Designing a minibinder against the TrkA-N domain of a haloarchaeal protein

The target is a TrkA-N domain-containing protein from Halobacteria. TrkA-N domains are nucleotide-binding modules best known from potassium transport systems.

Target sequence: MWSRGTFQSPQPPDVRFDTRSILVVTGGESELDRLKAMTLSEGRHRRGDVIIAGMGVVGREVSTALSNAGFEYTTVDLVENSTTDGVGNATERQVLRVAGITDAGTMVLALPDDTATISATFAIRELNPRIEIIARANERENVSKVYRAGADYVLSIAAVSGRMLASIVLDEEILSPDTQLKLV

The binder is a minibinder of 67 residues.

Starting design: SERYPLKLRPEDVTPEGEVFFDIPADIDPSDLSFAVLDADGNPIPIEVEPVYKNPDYTRLRIAPIPN

Modelled complex:
Amino acid sequence: MWSRGTFQSPQPPDVRFDTRSILVVTGGESELDRLKAMTLSEGRHRRGDVIIAGMGVVGREVSTALSNAGFEYTTVDLVENSTTDGVGNATERQVLRVAGITDAGTMVLALPDDTATISATFAIRELNPRIEIIARANERENVSKVYRAGADYVLSIAAVSGRMLASIVLDEEILSPDTQLKLV
Amino acid sequence: SERYPLKLRPEDVTPEGEVFFDIPADIDPSDLSFAVLDADGNPIPIEVEPVYKNPDYTRLRIAPIPN
Repeated sequence: MWSRGTFQSPQPPDVRFDTRSILVVTGGESELDRLKAMTLSEGRHRRGDVIIAGMGVVGREVSTALSNAGFEYTTVDLVENSTTDGVGNATERQVLRVAGITDAGTMVLALPDDTATISATFAIRELNPRIEIIARANERENVSKVYRAGADYVLSIAAVSGRMLASIVLDEEILSPDTQLKLV
Repeated sequence: SERYPLKLRPEDVTPEGEVFFDIPADIDPSDLSFAVLDADGNPIPIEVEPVYKNPDYTRLRIAPIPN
């Protein structure tokens, strides 16, 4: 029965994780100690060179931020220009090898095409199983596919923008000036 | 056996409602047990599957079972 003025229903609800859900892992003490150490390390430390694939708007922002922080990197793009170190398709294994994929510590996939991002992730994992892969996703439904391909961190443009906008709202409406989120 | 509770932040859940959780590569996933509790403490039915493995870790996909 549709409730007038509300859309609530007594049916079994869609089962979804929310912001207060808790994942509980149970196991032996030694297994959990090792798991805790891995989880608390808060992601991967970058070791070796950084490669940026895709030098559109997102890739240029990444390169600018890394340059300002004094980091070195190699860039790969389909189009040769003053910011491109390697010209070629990042989904092609030869292009990745020439860019130094086998010795690199971090790959930033800033490609505008999610299909290319998925394909590149597969190719990168074949060439360097241990590299940290940080990838852009444009479409919400492709985030899971990029993770399944082996990416370590996948950033949705919509989700990042939404979190930043919400942070501004919360600071203006709820929180003191001393409580801020930094997303850079 | 021991329990290790982890809060799921919004950024930990994909837009499709999944969590990708990495365990050390030498731990057999069958040696661990997984549960997700909702905000009221009720267990959410879940599925767990390995989706990627390298020498350092096994990546598990944890997702609610629709019902």

The site on the target is mixed. One strand, Ile22 to Gly27, offers its backbone edge and a row of aliphatic side chains. Beside it lie a helix carrying Glu29, Glu31, Leu32, Arg34 and Leu35, a loop around Phe17, and the chain end from Ser176 to Val184. Further along, Arg125, Arg130 and Arg148 make the surface basic. In the starting design, the binder's first and third strands both pair with the target strand. Every structure and every binding effect described here is calculated; none has been measured in a laboratory.

The first variant carries F34L, on the binder's third strand. Predicted binding is essentially unchanged, so the incumbent keeps Phe34. The phenylalanine packs against target Val25, while the leucine rests on neighboring Leu23. One hydrophobic side chain replaces another on an aliphatic surface, which probably explains the small effect.

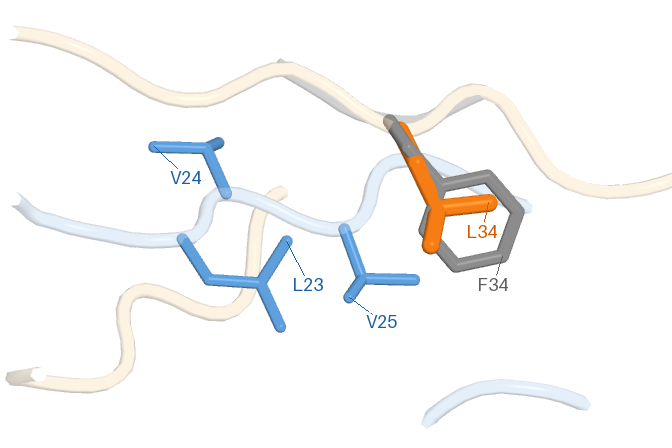
F34L beside target Leu23, Val24 and Val25, with the old side chain in gray, the new one in orange and the target's residues in blue. Throughout, dashed lines are the polar contacts of just the one model drawn; only those that persist from model to model count as bonds in the text.

The next variant combines E11P and V13F in a binder loop with D22N on strand 2 and I46V on strand 5. It is a better predicted binder and becomes the incumbent, carrying all four replacements. Glu11 has no steady partner, whereas Pro11 lies against target Thr179, Gln180 and Leu181. Val13 only grazes Phe17; Phe13 packs among Leu155, Val160, Arg163 and Pro177. Asn22 stays marginal, and Val46 keeps its contact with Phe17. The binder also shifts, so that Arg3 bonds to the backbone of Thr26. The larger hydrophobic surface at position 13 plausibly helps, but the four effects cannot be separated.

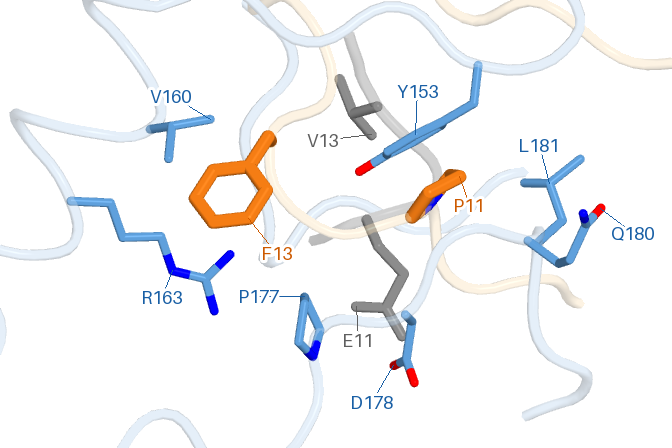
V13F and E11P near target Tyr153, Val160, Arg163, Pro177, Asp178, Gln180 and Leu181.

E2K, P5R, E18D and L37I come together in the following variant. The calculation disfavors the set, and the incumbent stands. Lys2 gains backbone pairing with target Gly27 and packs on Glu29, and Arg5 reaches Ile22. Against that, Asp18 loses the hydrogen bond that Glu18 makes to Ser144, and Ile37 keeps its backbone pairing with Ile22 but gives up side-chain packing there. The shorter acid at position 18 may simply not reach, though no single replacement can be blamed.

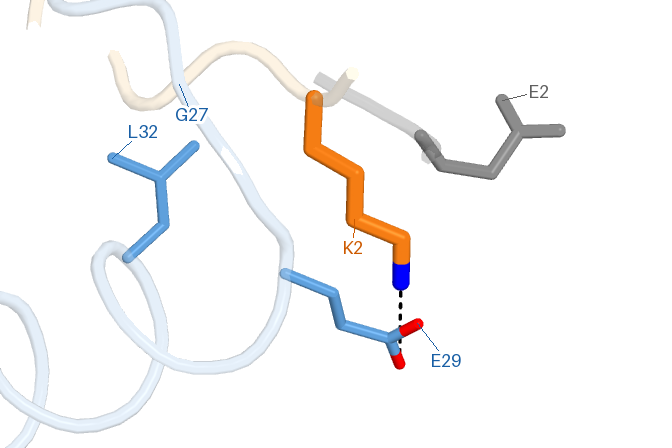
E2K near target Gly27, Glu29 and Leu32.

Another variant joins F13V, E18G, I27E and S33R. Its predicted binding is greatly reduced, and none of the four is kept. Val13 falls back to a marginal touch on Phe17, losing the contacts with Leu155, Val160, Arg163 and Pro177. Gly18 has no side chain to bond with Ser144. Glu27 does gain a salt bridge with Arg34, and Arg33 retains the backbone bond to Thr26. The lost contacts at positions 13 and 18 are a likely part of the cost, but the group leaves their shares unknown.

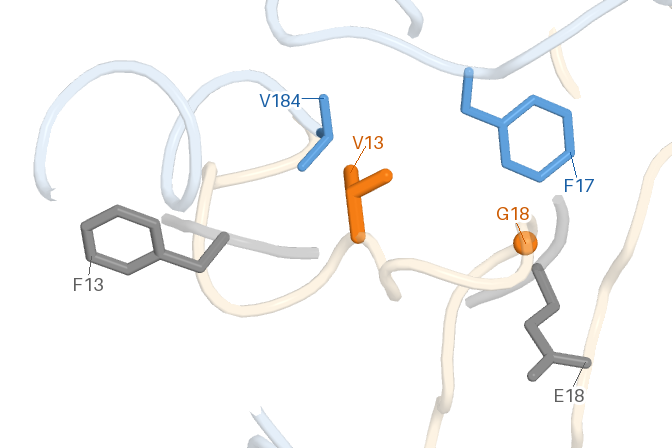
F13V and E18G near target Phe17 and Val184.

I27P, L32M, D38A and A39Y change the loops on either side of strand 3, and the end of that strand. Together they make a poorer predicted binder, so the incumbent is retained. Pro27 barely meets Glu31 and Arg34, where Ile27 packs on both. Met32 keeps Glu31 but leaves Val25. Ala38 is marginal, as Asp38 is, and Tyr39 still packs on Arg20 much as Ala39 does. The thinner hydrophobic contact at 27 and 32 fits the result without proving which replacement matters.

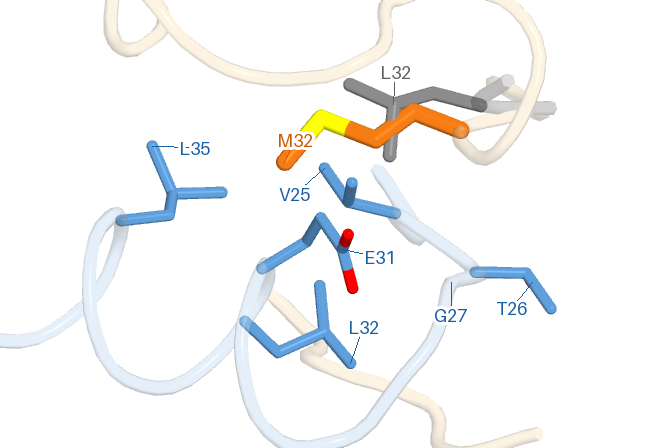
L32M near target Val25, Thr26, Gly27, Glu31, Leu32 and Leu35.

E2R stands alone in its variant. Predicted binding is reduced, and Glu2 stays. Both side chains sit loosely near target Gly27, Gly28 and Glu29, so the local contacts do not explain the loss. Some distant ones change too: Leu6 no longer packs on Leu183, and Asp12 loses its backbone hydrogen bond to Tyr153.

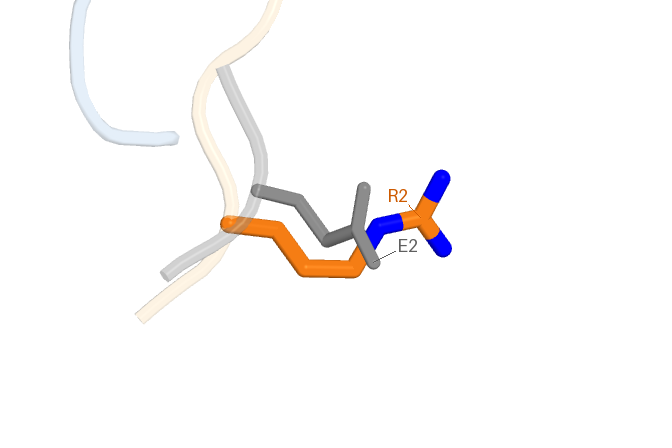
E2R at the start of the binder, with no target residue close enough to be drawn.

The variant with F34N, V51F, R61H and A63N spans three strands. It is predicted to be deleterious overall and is set aside. Asn34 only skims Leu23, Val24 and Val25, whereas Phe34 packs firmly on Val25. Phe51 still packs on Arg148, His61 forms a hydrogen bond to that same arginine, and Asn63 has no steady contact. A polar side chain suits the aliphatic patch at position 34 poorly, which may contribute, but the variant does not isolate it.

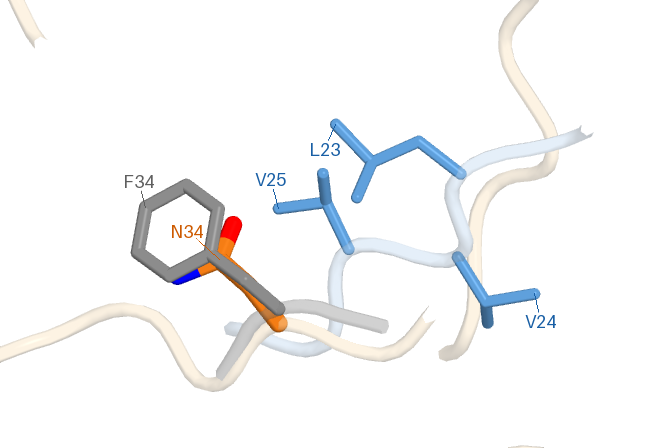
F34N beside target Leu23, Val24 and Val25.

L8M is a single replacement on strand 1. The calculation disfavors it, and Leu8 remains. Met8 keeps the backbone pairing with Leu23 and still packs on Leu181 and Leu183, but its side chain exchanges Leu23 for Leu35. Since both residues are hydrophobic and similar in size, these local contacts give only a partial account. Phe13 also loses its packing on Leu155.

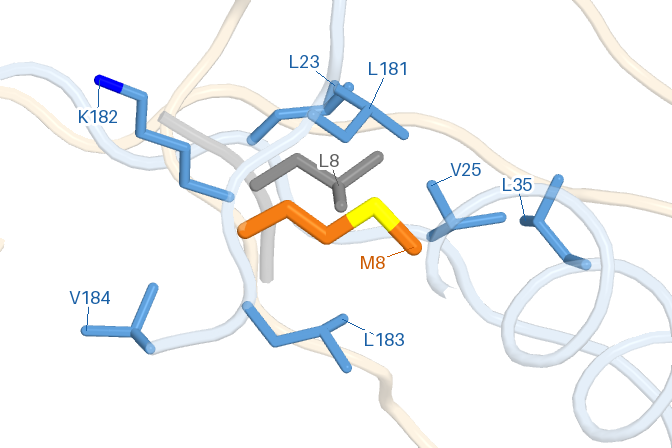
L8M near target Leu23, Val25, Leu35, Leu181, Lys182, Leu183 and Val184.

P64A lies on strand 6. Predicted binding is improved, and Ala64 joins the incumbent. The contacts do not readily show why: Pro64 packs on target Phe17, while Ala64 barely reaches it. Binder Gly17 gains backbone pairing with Phe17, yet Tyr52 and Tyr57 lose their hydrogen bonds to Arg125 and Asp152.

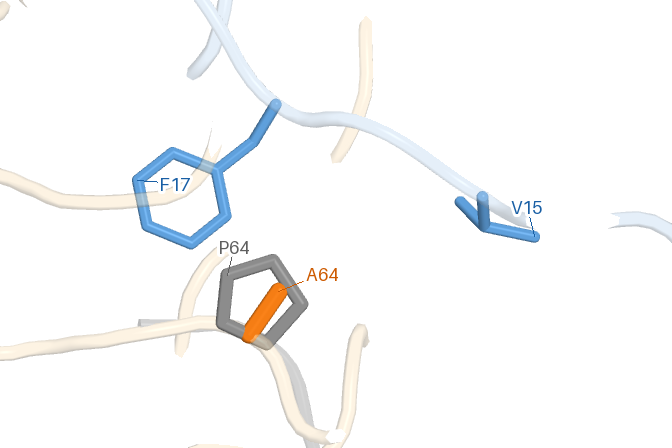
P64A beside target Val15 and Phe17.

Y4I, on strand 1, is strongly disfavored by the calculation, and the incumbent keeps Tyr4. Ile4 preserves the backbone pairing with target Gly27 and the packing on Glu29, and even adds Leu32. The replacement removes an aromatic ring and its hydroxyl, but the local contacts do not account for so large a loss. Farther away, Asp12 gives up bonds to Tyr153 and Asp178.

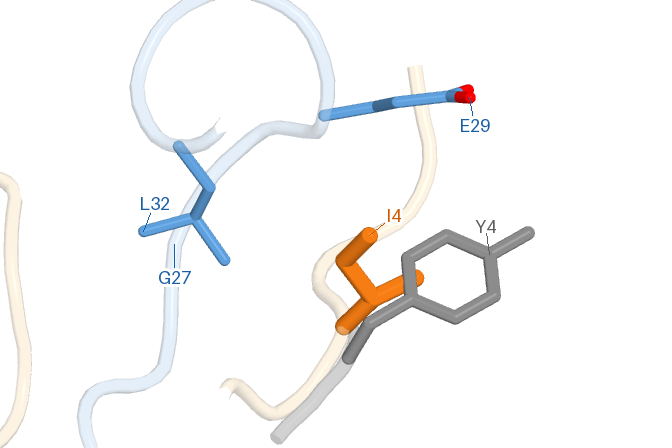
Y4I near target Gly27, Glu29 and Leu32.

With Y52F, on strand 5, the variant is a better predicted binder, and Phe52 is carried forward. In the incumbent, Tyr52 packs on Arg125 but makes no hydrogen bond with its hydroxyl. Phe52 packs on Arg148 and Gly150 instead, while Tyr57 gains a hydrogen bond to Arg125. Losing an unused polar group probably costs little here, and the ring still has a surface to cover.

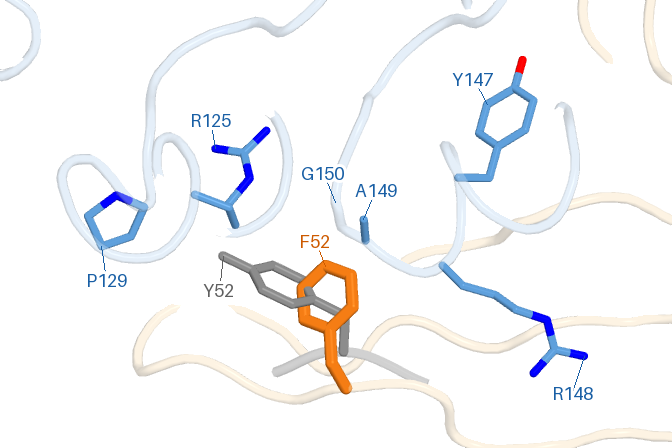
Y52F near target Arg125, Pro129, Tyr147, Arg148, Ala149 and Gly150.

A35E is made in the middle of strand 3. It is predicted to be highly deleterious, and Ala35 is kept. The backbone pairing with target Val24 survives, and Glu35 packs on that valine. A likely reason is that a charged side chain is a poor match for an aliphatic one. Arg3 also loses its bond to the backbone of Thr26.

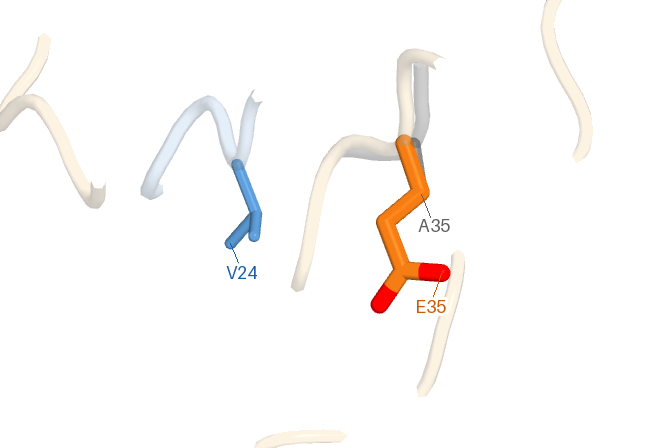
A35E beside target Val24.

E2Q, L8M, L37A and Y57T are tested as a set. Predicted binding drops sharply, and the incumbent is unchanged. Gln2 is as marginal as Glu2. Met8 holds Leu23 but loses Leu183. Ala37 keeps its pairing with Ile22 but no longer packs on Val24 or makes its backbone bond to Ser21. Thr57 trades a hydrogen bond to Arg125 for packing on Met38. The smaller side chain at 37 plausibly costs hydrophobic contact, though the blame remains shared.

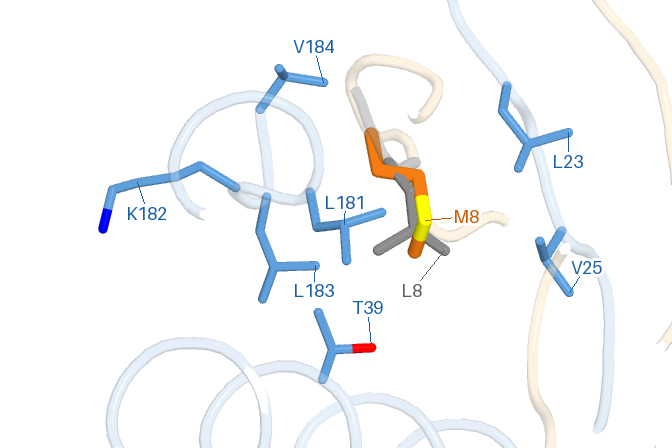
L8M near target Leu23, Val25, Thr39, Leu181, Lys182, Leu183 and Val184.

E16I changes a loop residue facing the target's Arg16. The variant is a poorer predicted binder, so Glu16 stays. Ile16 still packs on Arg16 but cannot form the salt bridge that Glu16 makes with it. Loss of that opposite charge is the simplest explanation.

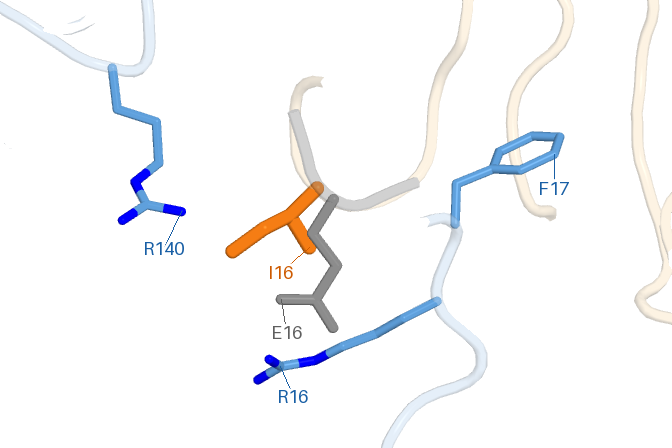
E16I near target Arg16, Phe17 and Arg140.

S1G, P11E, F13V and A64P enter together. The calculation strongly disfavors the combination, and all four are dropped. Gly1 is marginal. Glu11 retains Tyr153 but loses Thr179, Gln180 and Leu181. Val13 packs on Phe17 and abandons the pocket lined by Leu155, Ala159, Val160, Arg163 and Pro177. Pro64 packs more widely, on Val15, Arg16 and Phe17. Reduced hydrophobic contact at position 13 again fits the result, but cannot be credited alone.

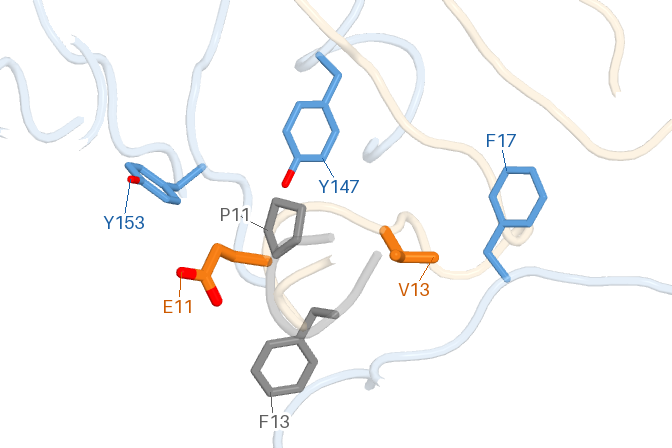
P11E and F13V near target Phe17, Tyr147 and Tyr153.

R3E, L6V, K7R and E18L mostly alter strand 1. This is a far poorer predicted binder, and the incumbent holds. Glu3 loses the bond to the backbone of Thr26. Val6 pairs with Leu23 instead of Val25 and no longer packs on Leu32, Leu35, Lys36 or Leu183. Arg7 has no steady contact, and Leu18 cannot replace the hydrogen bond to Ser144. The smaller side chain at 6 may matter, but the whole binder shifts and the causes are entangled.

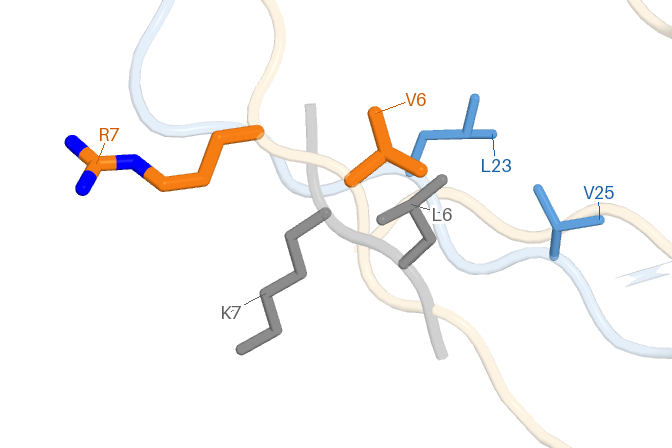
L6V and K7R near target Leu23 and Val25.

R61K is a lone replacement on strand 6. Predicted binding is greatly reduced, and Arg61 is retained. Lysine keeps the positive charge, and both versions sit near the like-charged Arg148, so the local contacts offer no explanation. Elsewhere, Leu6 loses Leu183 and Asp12 loses its bond to Tyr153.

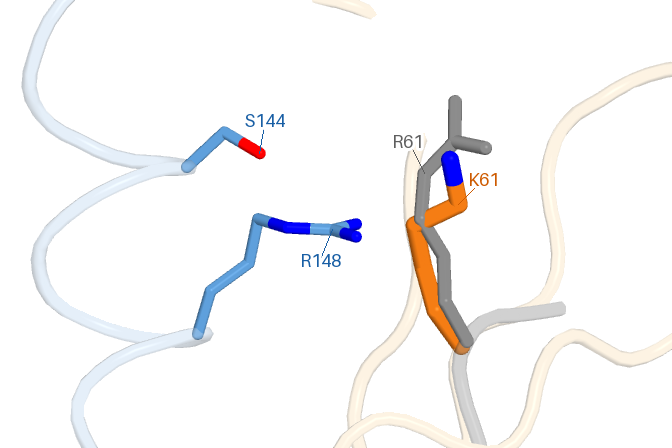
R61K near target Ser144 and Arg148.

The overall best is therefore the incumbent that took on Y52F. It differs from the start by E11P, V13F, D22N, I46V, Y52F and P64A, and is a far better predicted binder than the starting design.

Final design: SERYPLKLRPPDFTPEGEVFFNIPADIDPSDLSFAVLDADGNPIPVEVEPVFKNPDYTRLRIAAIPN

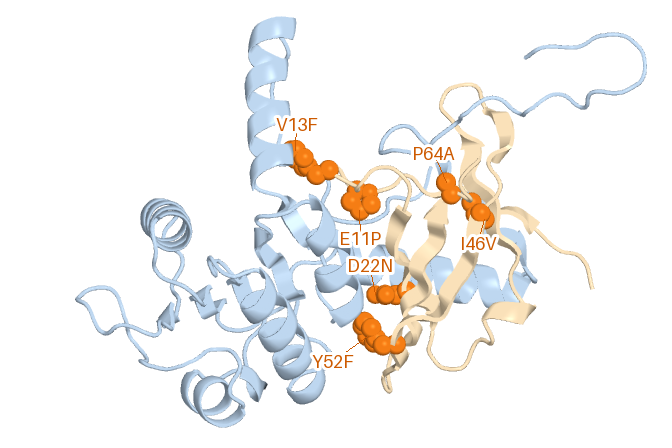
The whole final complex, with the target in pale blue, the binder in pale orange, and the side chains that differ from the start as orange spheres.

The predictions favor a binder that pairs with the target strand from Ile22 to Gly27 and covers its aliphatic side chains. On strand 1, that means Tyr4, Leu6 and Leu8: replacing Tyr4 or Leu8 alone is unfavorable, while the evidence for Leu6 comes from a group. On strand 3, position 35 should stay small and uncharged, and position 37 seems to want leucine. Position 34 tolerates leucine in the starting design; asparagine appears only in a disfavored group.

Position 13 appears to want a large aromatic side chain for the pocket around Leu155, Val160 and Pro177, with proline at 11 beside it. Both arrive in a favorable group and are reversed only in unfavorable ones, so their separate worth is unsettled. Phe52 and Ala64 are each favored on their own.

Charge needs matching by position. Glu16 suits Arg16, and Glu18 is worth keeping for Ser144, although its replacements are never tested alone. Keep Arg61 even though its contacts do not explain its value, and keep Glu2, since arginine there is unfavorable by itself. Above all, avoid placing charge against Val24, trimming the hydrophobic side chains that cover the strand, or assuming that a conservative exchange is safe.